Engineer: The target is an Imm8 family immunity protein from Rhizobium: MKAKVTKIRPLNFSFDGYTPENVSHFYFPAEALIGPEDNDGAEIFSFEVSSPSWFAENQLDRPRFARHWIFMDCYDEIALKALIVETVETVESIEGECWEDIATKLSRFMFWEFEDYQPYNP

The starting nanobody is: QVQLQESGGGLVQAGGSLRLSCAASGNLDNLLIMGWYRQAPGKERELVAGIFRRGTELYADSVKGRFTISRDNAKNTVYLQMNSLKPEDTAVYYCAVRLIIGGSYSKYTDYWGQGTQVTVSS

Predicted complex (target, then binder):
């Protein structure tokens, strides 16, 4: 089974015509809609995008993990999308793996909306 | 080392259709993405649609559902089928390719076509 990316979008704006005010000092949260290649369903995988300079100024007042974070020195929409698409499409599955197994592997890179979900068992 | 030849632009009424073509010649080794950008007067150049080397298609929000990108690998030609055109789609449309250098998405060379005018009258 392989994963496919159907959409990559920032949370509160559109990539259409977007350029940060400072291409070397920026931040935005974003998400990718990813599902099985042979299915129309997609699930949300979220992440943060910033320059290292923005992260240093706004996040590093103390030591911390940079979980589900993409760093770029200069904003480049194509490079951002290429990283996500190529990462998702190269996740390998073995025979017998289901979507949940693939999504768990993707959660190493992005926050999967169902990460650690435990269905109710009465 | 890569030359791009666009064709298919022109004047069309709102609601009409056009099909753009871009033929690439030269060395396309290490191709990352082929696609189309557009620039309206007084606006920044923006991505319209792209097709990655492995076939994944991405679209600007403003054109999704109306435009379709496709590629003929045998002819090194990318096409943009534009349906349900609106006056807001009026722009110069540029074919572009990005080739990666040394296996790094951050090291690349971009090649651009000369542009083809699309004008959508209301």
């Amino acid at each position: 089974m392989k994963a496919k990316v159907t959409k990559i979008r920032p949370l509160n704006f559109s990539f259409d015509g977007y350029t940060p005010e400072n291409v070397s000092h920026f931040y935005f949260p974003a998400e990718a809609l990813i599902g099985p290649e042979d299915n129309d369903g997609a699930e949300i995988f979220s992440f943060e995008v910033s320059s290292p300079s923005w992260f240093a100024e706004n996040q590093l007042d103390r030591p911390r993990f940079a979980r589900h974070w993409i760093f770029m020195d200069c904003y480049d929409e194509i490079a951002l999308k290429a990283l996500i698409v190529e990462t998702v499409e190269t996740v390998e599955s073995i025979e017998g793996e289901c979507w949940e197994d693939i999504a768990t592997k993707l959660s190493r890179f992005m926050f999967w909306e169902f990460e650690d979900y435990q269905p109710y068992n009465p | 080392q890569v030359q791009l030849q666009e064709s298919g632009g022109g004047l069309v009424q709102a609601g009409g259709s056009l099909r753009l073509s871009c033929a690439a010649s030269g060395n396309l080794d290490n191709l990352l993405i082929m696609g189309w950008y557009r620039q309206a007067p007084g606006k920044e150049r923006e991505l319209v649609a792209g097709i990655f080397r492995r076939g994944t298609e991405l679209y600007a929000d403003s054109v999704k559902g109306r435009f379709t990108i496709s590629r003929d690998n045998a002819k090194n030609t990318v096409y943009l089928q534009m349906n349900s055109l609106k006056p807001e789609d009026t722009a110069v449309y540029y074919c572009a390719v990005r080739l990666i250098i040394g296996g790094s998405y951050s090291k690349y060379t971009d090649y651009w076509g000369q542009g083809t005018q699309v004008t959508v009258s209301s």

Analyst: All structures and outcomes here are computed rather than measured, so real binding may differ.

Engineer: Numbering each chain sequentially, what happens to binding if the first trial gives the nanobody p.Leu32Phe+p.Tyr108Trp?

Analyst: Predicted binding gets much weaker. In the starting design, CDR1 Leu32 rests against target Ala82, and CDR3 Tyr108 hydrogen-bonds to target Asp76. The variant has no reliable placement, so its contacts are unknown. Extra bulk or the lost hydroxyl could be responsible, but the two mutations can't be separated.

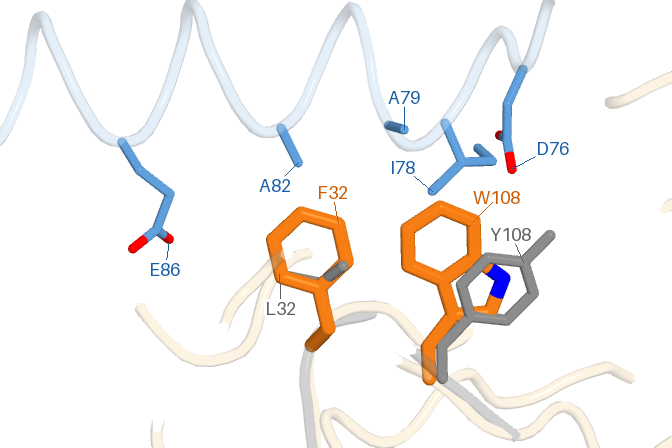
p.Leu32Phe+p.Tyr108Trp overlaid on the earlier pose, with old side chains gray, new ones orange and target residues, including Asp76 and Ala82, blue. These views use one predicted model apiece and draw its polar contacts as dashes; the text goes by what most predictions agree on, which may be fewer bonds.

Engineer: Does p.Arg98Asp push affinity up or down?

Analyst: Far down, the prediction says. Arg98 in CDR3 forms a salt bridge with target Asp76 and lies against target Ile78. No dependable complex emerges with aspartate, which would shorten the side chain and face Asp76 with another negative charge.

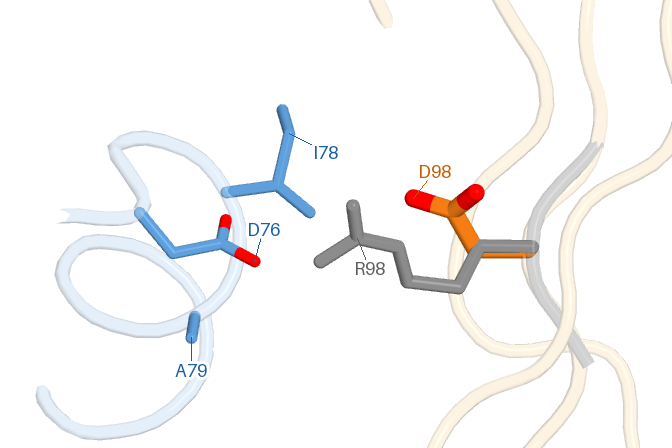
p.Arg98Asp overlaid on the earlier pose, with target Asp76 and Ile78.

Engineer: Say what p.Phe52Arg does to the interaction.

Analyst: It is expected to loosen it greatly. Phe52 in CDR2 covers Lys81, Ala82 and Val85 on a target helix. Arginine leaves the binding mode uncertain, perhaps because a charged group suits this largely nonpolar patch poorly.

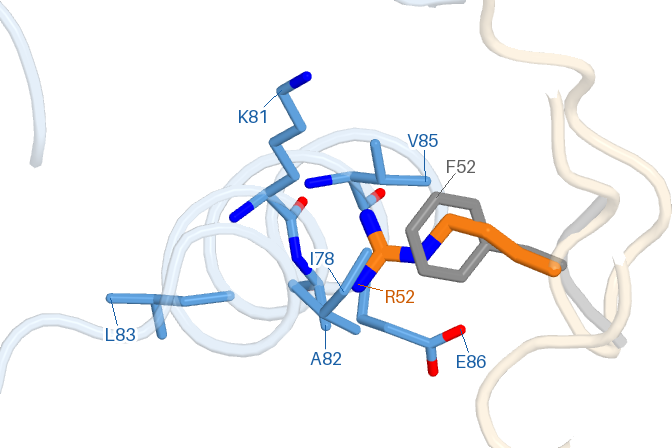
p.Phe52Arg overlaid on the earlier pose, with target Lys81, Ala82 and Val85.

Engineer: With p.Arg54Phe, is binding tightened or loosened?

Analyst: Much loosened, as modelled. Arg54 in CDR2 only grazes target Glu89, yet the phenylalanine variant finds no convincing fit. A positive charge near that acidic residue may matter more than the light contact suggests.

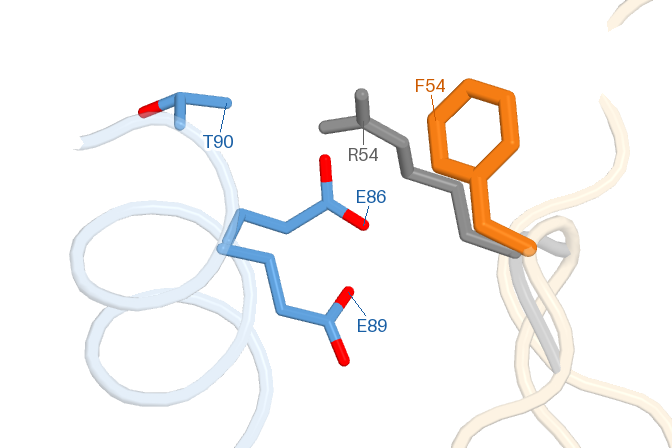
p.Arg54Phe overlaid on the earlier pose, with target Glu86 and Glu89.

Engineer: Would you expect p.Phe52Tyr to bind less well than the current lead, still the starting design?

Analyst: Yes, far weaker binding is expected. Tyrosine adds only a hydroxyl to the ring that meets target Lys81, Ala82 and Val85, but the nanobody can no longer be placed reliably. Aromaticity alone seems insufficient, and the site may not accommodate a polar tip.

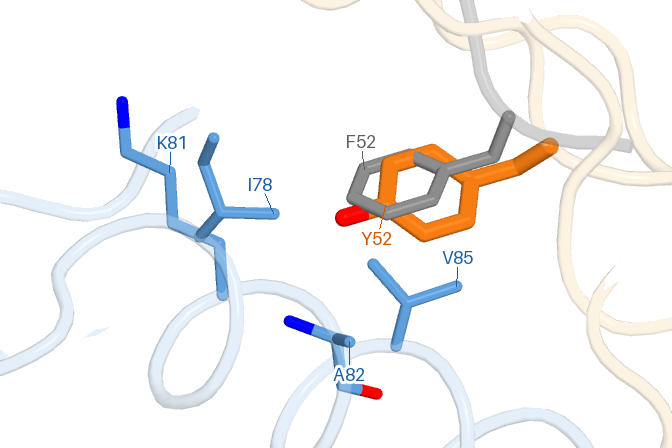
p.Phe52Tyr with target Lys81, Ala82 and Val85.

Engineer: What happens to binding if we go with p.Tyr105Arg?

Analyst: It weakens sharply in the prediction. Tyr105 in CDR3 lies against target Leu83 and Glu86. Arginine could in principle pair with that glutamate, but no trustworthy arrangement appears, suggesting that the ring's broad surface is more useful here.

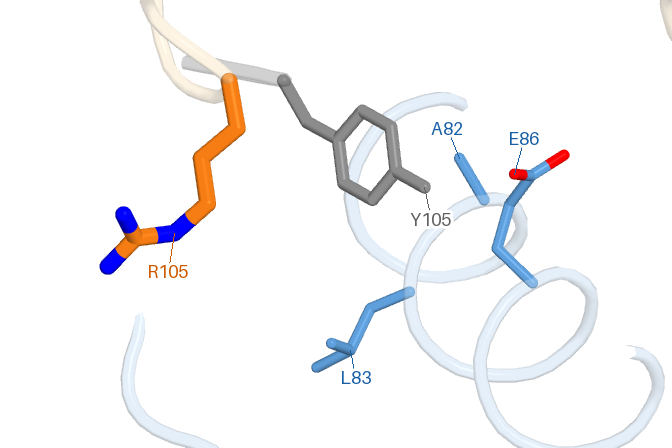
p.Tyr105Arg overlaid on the earlier pose, with target Leu83 and Glu86.

Engineer: Which way does p.Tyr108Ser push affinity?

Analyst: Computed affinity goes steeply down, and the docking becomes uncertain. Serine keeps a hydroxyl, but is probably too short to deliver it to target Asp76 as tyrosine does.

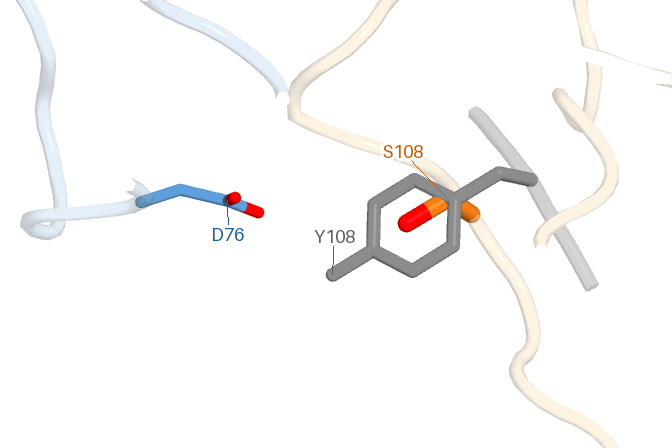
p.Tyr108Ser with target Asp76.

Engineer: Tell me what p.Phe52Asp+p.Tyr105Asn does to the interaction.

Analyst: It loosens the modelled interaction severely. Both rings lie along the target helix, Phe52 around target Val85 and Tyr105 around target Leu83. Small polar replacements give no settled complex, plausibly through lost packing, though this trial can't apportion the damage.

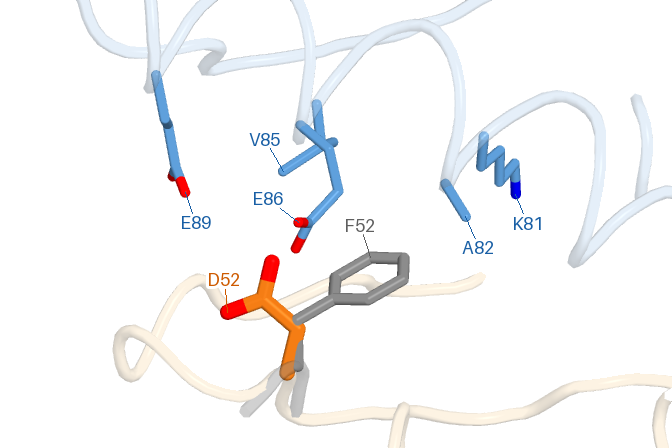
p.Phe52Asp overlaid on the earlier pose, with target Lys81, Ala82 and Val85.

Engineer: Is binding tightened or loosened by p.Arg98Tyr?

Analyst: Greatly loosened, by the look of the prediction, with no clear placement. Tyrosine might still offer a surface to target Ile78, but a neutral ring cannot replace the salt bridge to target Asp76.

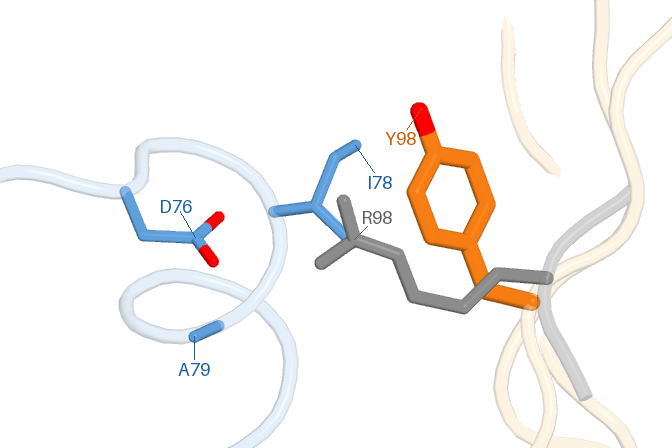
p.Arg98Tyr with target Asp76, Ile78 and Ala79.

Engineer: Should we anticipate weaker binding from p.Phe52Ala+p.Arg98Leu than from the current lead?

Analyst: Yes, it is predicted to be far weaker. Alanine removes the ring over target Ala82 and Val85, while leucine removes the charge facing target Asp76. The new contacts can't be established, and either loss could contribute.

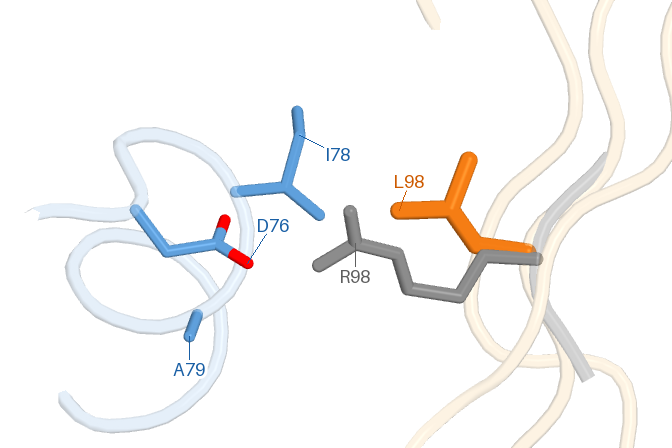
p.Arg98Leu overlaid on the earlier pose, with target Asp76 and Ile78.

Engineer: What happens to binding with p.Ile101Leu?

Analyst: Predicted binding improves greatly, making this the current lead. Neither side chain at this CDR3 position touches the target consistently. Elsewhere, binder Tyr105 gains contact with target Ala79 and Ala82, and binder Lys64 no longer has its charge close to target Lys7. The benefit may be indirect, with the loop seating Tyr105 better.

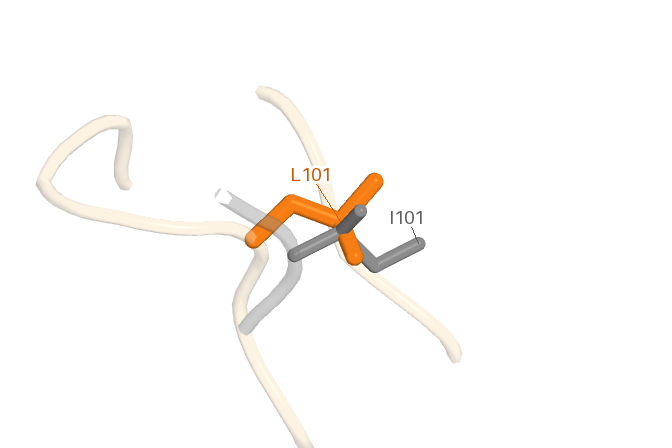
p.Ile101Leu, with no target residue near enough to draw.

Engineer: On that background, does p.Arg54Tyr move affinity up or down?

Analyst: A long way down, as computed. In the current lead, Arg54 leans against target Glu89, whereas the tyrosine variant has no well-defined position. As with phenylalanine, a ring seems a poor substitute for a flexible, positive side chain beside an acid.

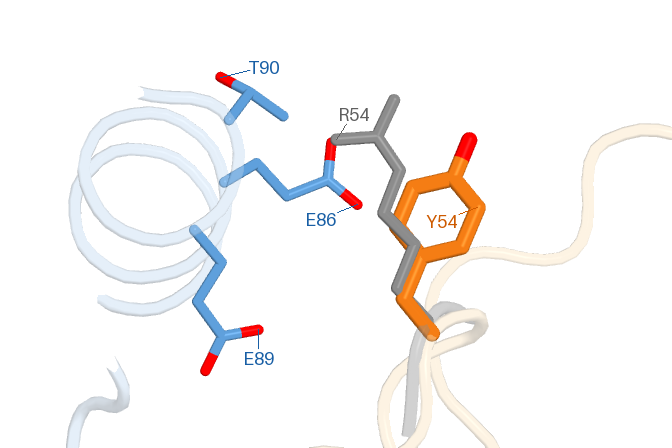
p.Arg54Tyr with target Glu86, Glu89 and Thr90.

Engineer: Say what p.Leu58Ala does to the interaction with the target.

Analyst: It is predicted to loosen it drastically. Leu58 in CDR2 touches target Lys81, and trimming it to a methyl group leaves the complex unresolved. Its bulk may support either the interface or the nanobody's own local structure.

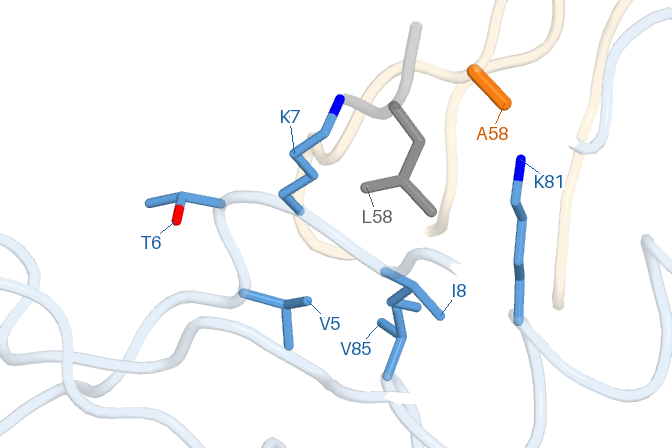
p.Leu58Ala with target Lys7, Lys81 and Val85.

Engineer: With p.Ile100Leu, is binding tighter or looser?

Analyst: Tighter, according to the prediction, so it joins p.Ile101Leu in the current lead. This CDR3 position has no persistent target contact before or after. The mutation moves a branch along a hydrophobic side chain, but the contacts don't explain the gain.

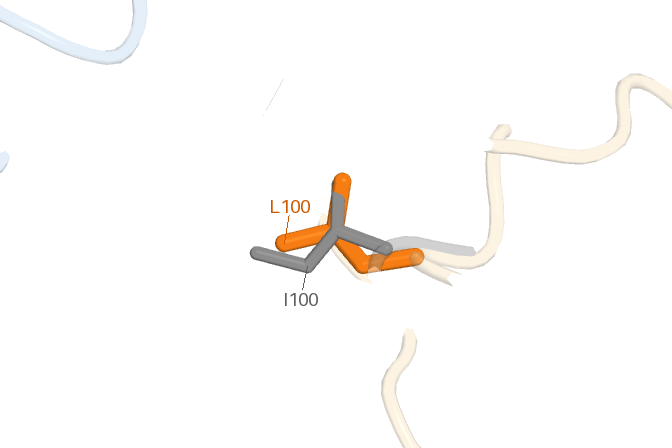
p.Ile100Leu, with no target residue near enough to draw.

Engineer: Would you expect p.Arg54Trp+p.Thr56Ile to bind less well than the current lead?

Analyst: Yes, much weaker binding is expected. Both CDR2 residues meet target Glu89, Arg54 by lying against it and Thr56 through a hydrogen bond, and Thr56 also touches target Val85. The variant lacks both charge and hydroxyl and docks unreliably, though neither mutation can be blamed alone.

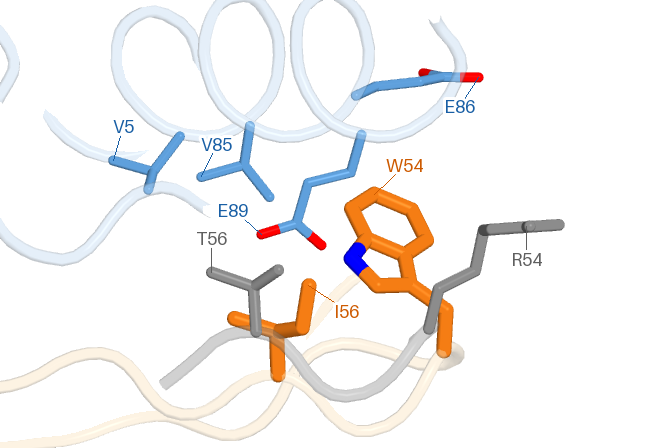
p.Arg54Trp+p.Thr56Ile with target Val85, Glu86 and Glu89.

Engineer: What happens if we go with p.Thr56Leu?

Analyst: Modelled binding gets far weaker, with no credible bound arrangement. Leucine could suit target Val85, but its side chain cannot hydrogen-bond to target Glu89. Threonine's hydroxyl, its compactness or both appear to matter.

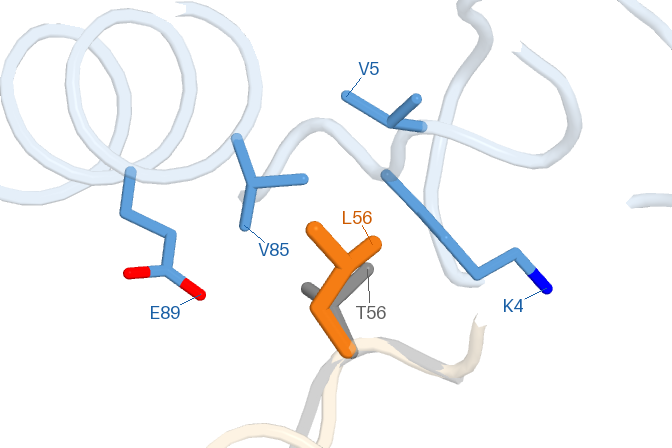
p.Thr56Leu overlaid on the earlier pose, with target Val85 and Glu89.

Engineer: In your view, does p.Leu32Val push affinity up or down?

Analyst: Sharply down in the prediction, and the variant's contacts are undetermined. Valine is still hydrophobic, but it is shorter and branches nearer the backbone, so it may not meet target Ala82 as leucine does.

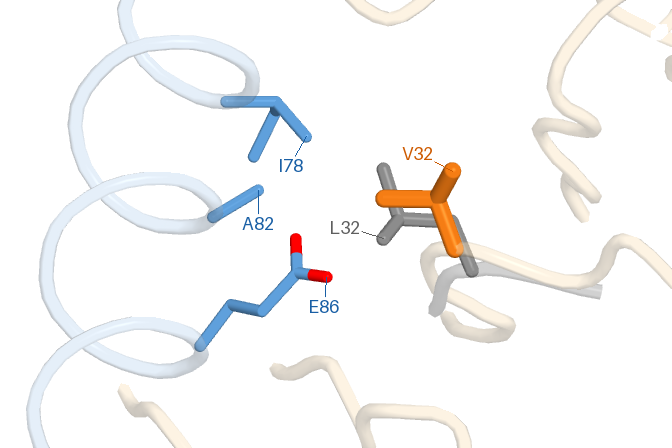
p.Leu32Val with target Ile78, Ala82 and Glu86.

Engineer: Tell me what p.Leu58Val+p.Gly103Arg does to the interaction.

Analyst: It tightens the predicted interaction, and both mutations are kept. Val58 gives up leucine's contact with target Lys81, and CDR3 position 103 makes no lasting target contact as glycine or arginine. The contacts therefore don't explain the improvement, and neither mutation can take sole credit. It does suggest that losing the Lys81 contact is not the whole story behind p.Leu58Ala.

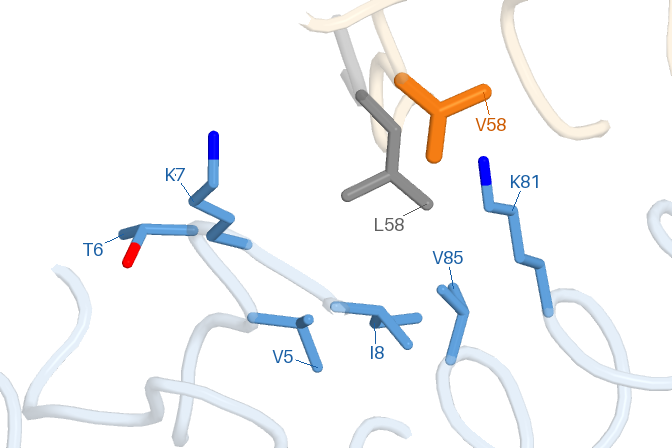
p.Leu58Val with target Lys7, Lys81 and Val85.

Engineer: Which design comes out best overall?

Analyst: The one carrying p.Leu58Val+p.Ile100Leu+p.Ile101Leu+p.Gly103Arg. It has a confidently modelled interface and is predicted to bind far better than the starting design.

Its sequence is: QVQLQESGGGLVQAGGSLRLSCAASGNLDNLLIMGWYRQAPGKERELVAGIFRRGTEVYADSVKGRFTISRDNAKNTVYLQMNSLKPEDTAVYYCAVRLLLGRSYSKYTDYWGQGTQVTVSS

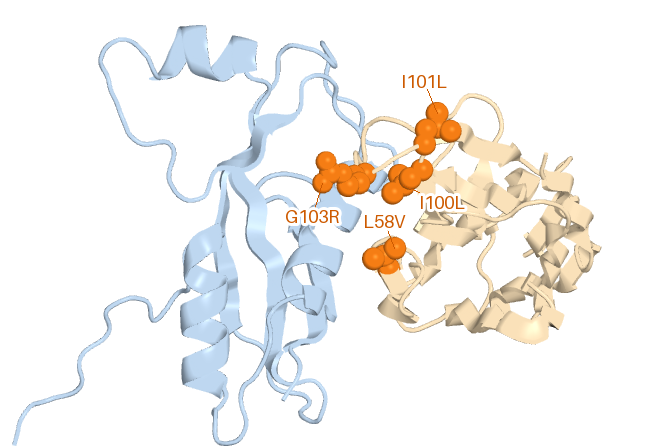
The whole final complex, with the target pale blue, the binder pale orange and side chains that differ from the start as orange spheres.

Engineer: What does this target want from a binder?

Analyst: The predictions favor close packing along the target helix from Glu77 to Glu89, with charged or hydrogen-bonding partners for the acids near each end. On the binder, that means leucine at 32, phenylalanine at 52 and tyrosine at 105, gathered around target Ala82. At one end, positive Arg98 and the hydroxyl of Tyr108 hold target Asp76. At the other, Arg54 forms a salt bridge with target Glu89 in the final design, and compact Thr56 adds a hydrogen bond.

Other modelled contacts go untested. Binder Arg53 pairs with target Glu86, binder Ile33 and Leu47 meet target Ile78, and framework residues Glu46, Asp61, Ser62 and Lys64 make polar contacts near the target's N-terminus.

The predictions argue against removing the charges at 54 and 98, replacing the rings at 52, 105 and 108, putting leucine at 56 or cutting 58 down to alanine. Even valine at 32 and tyrosine at 52 fare badly. They favor preserving that core and adjusting residues outside it, with leucine at 101 and 100, and Val58 together with Arg103.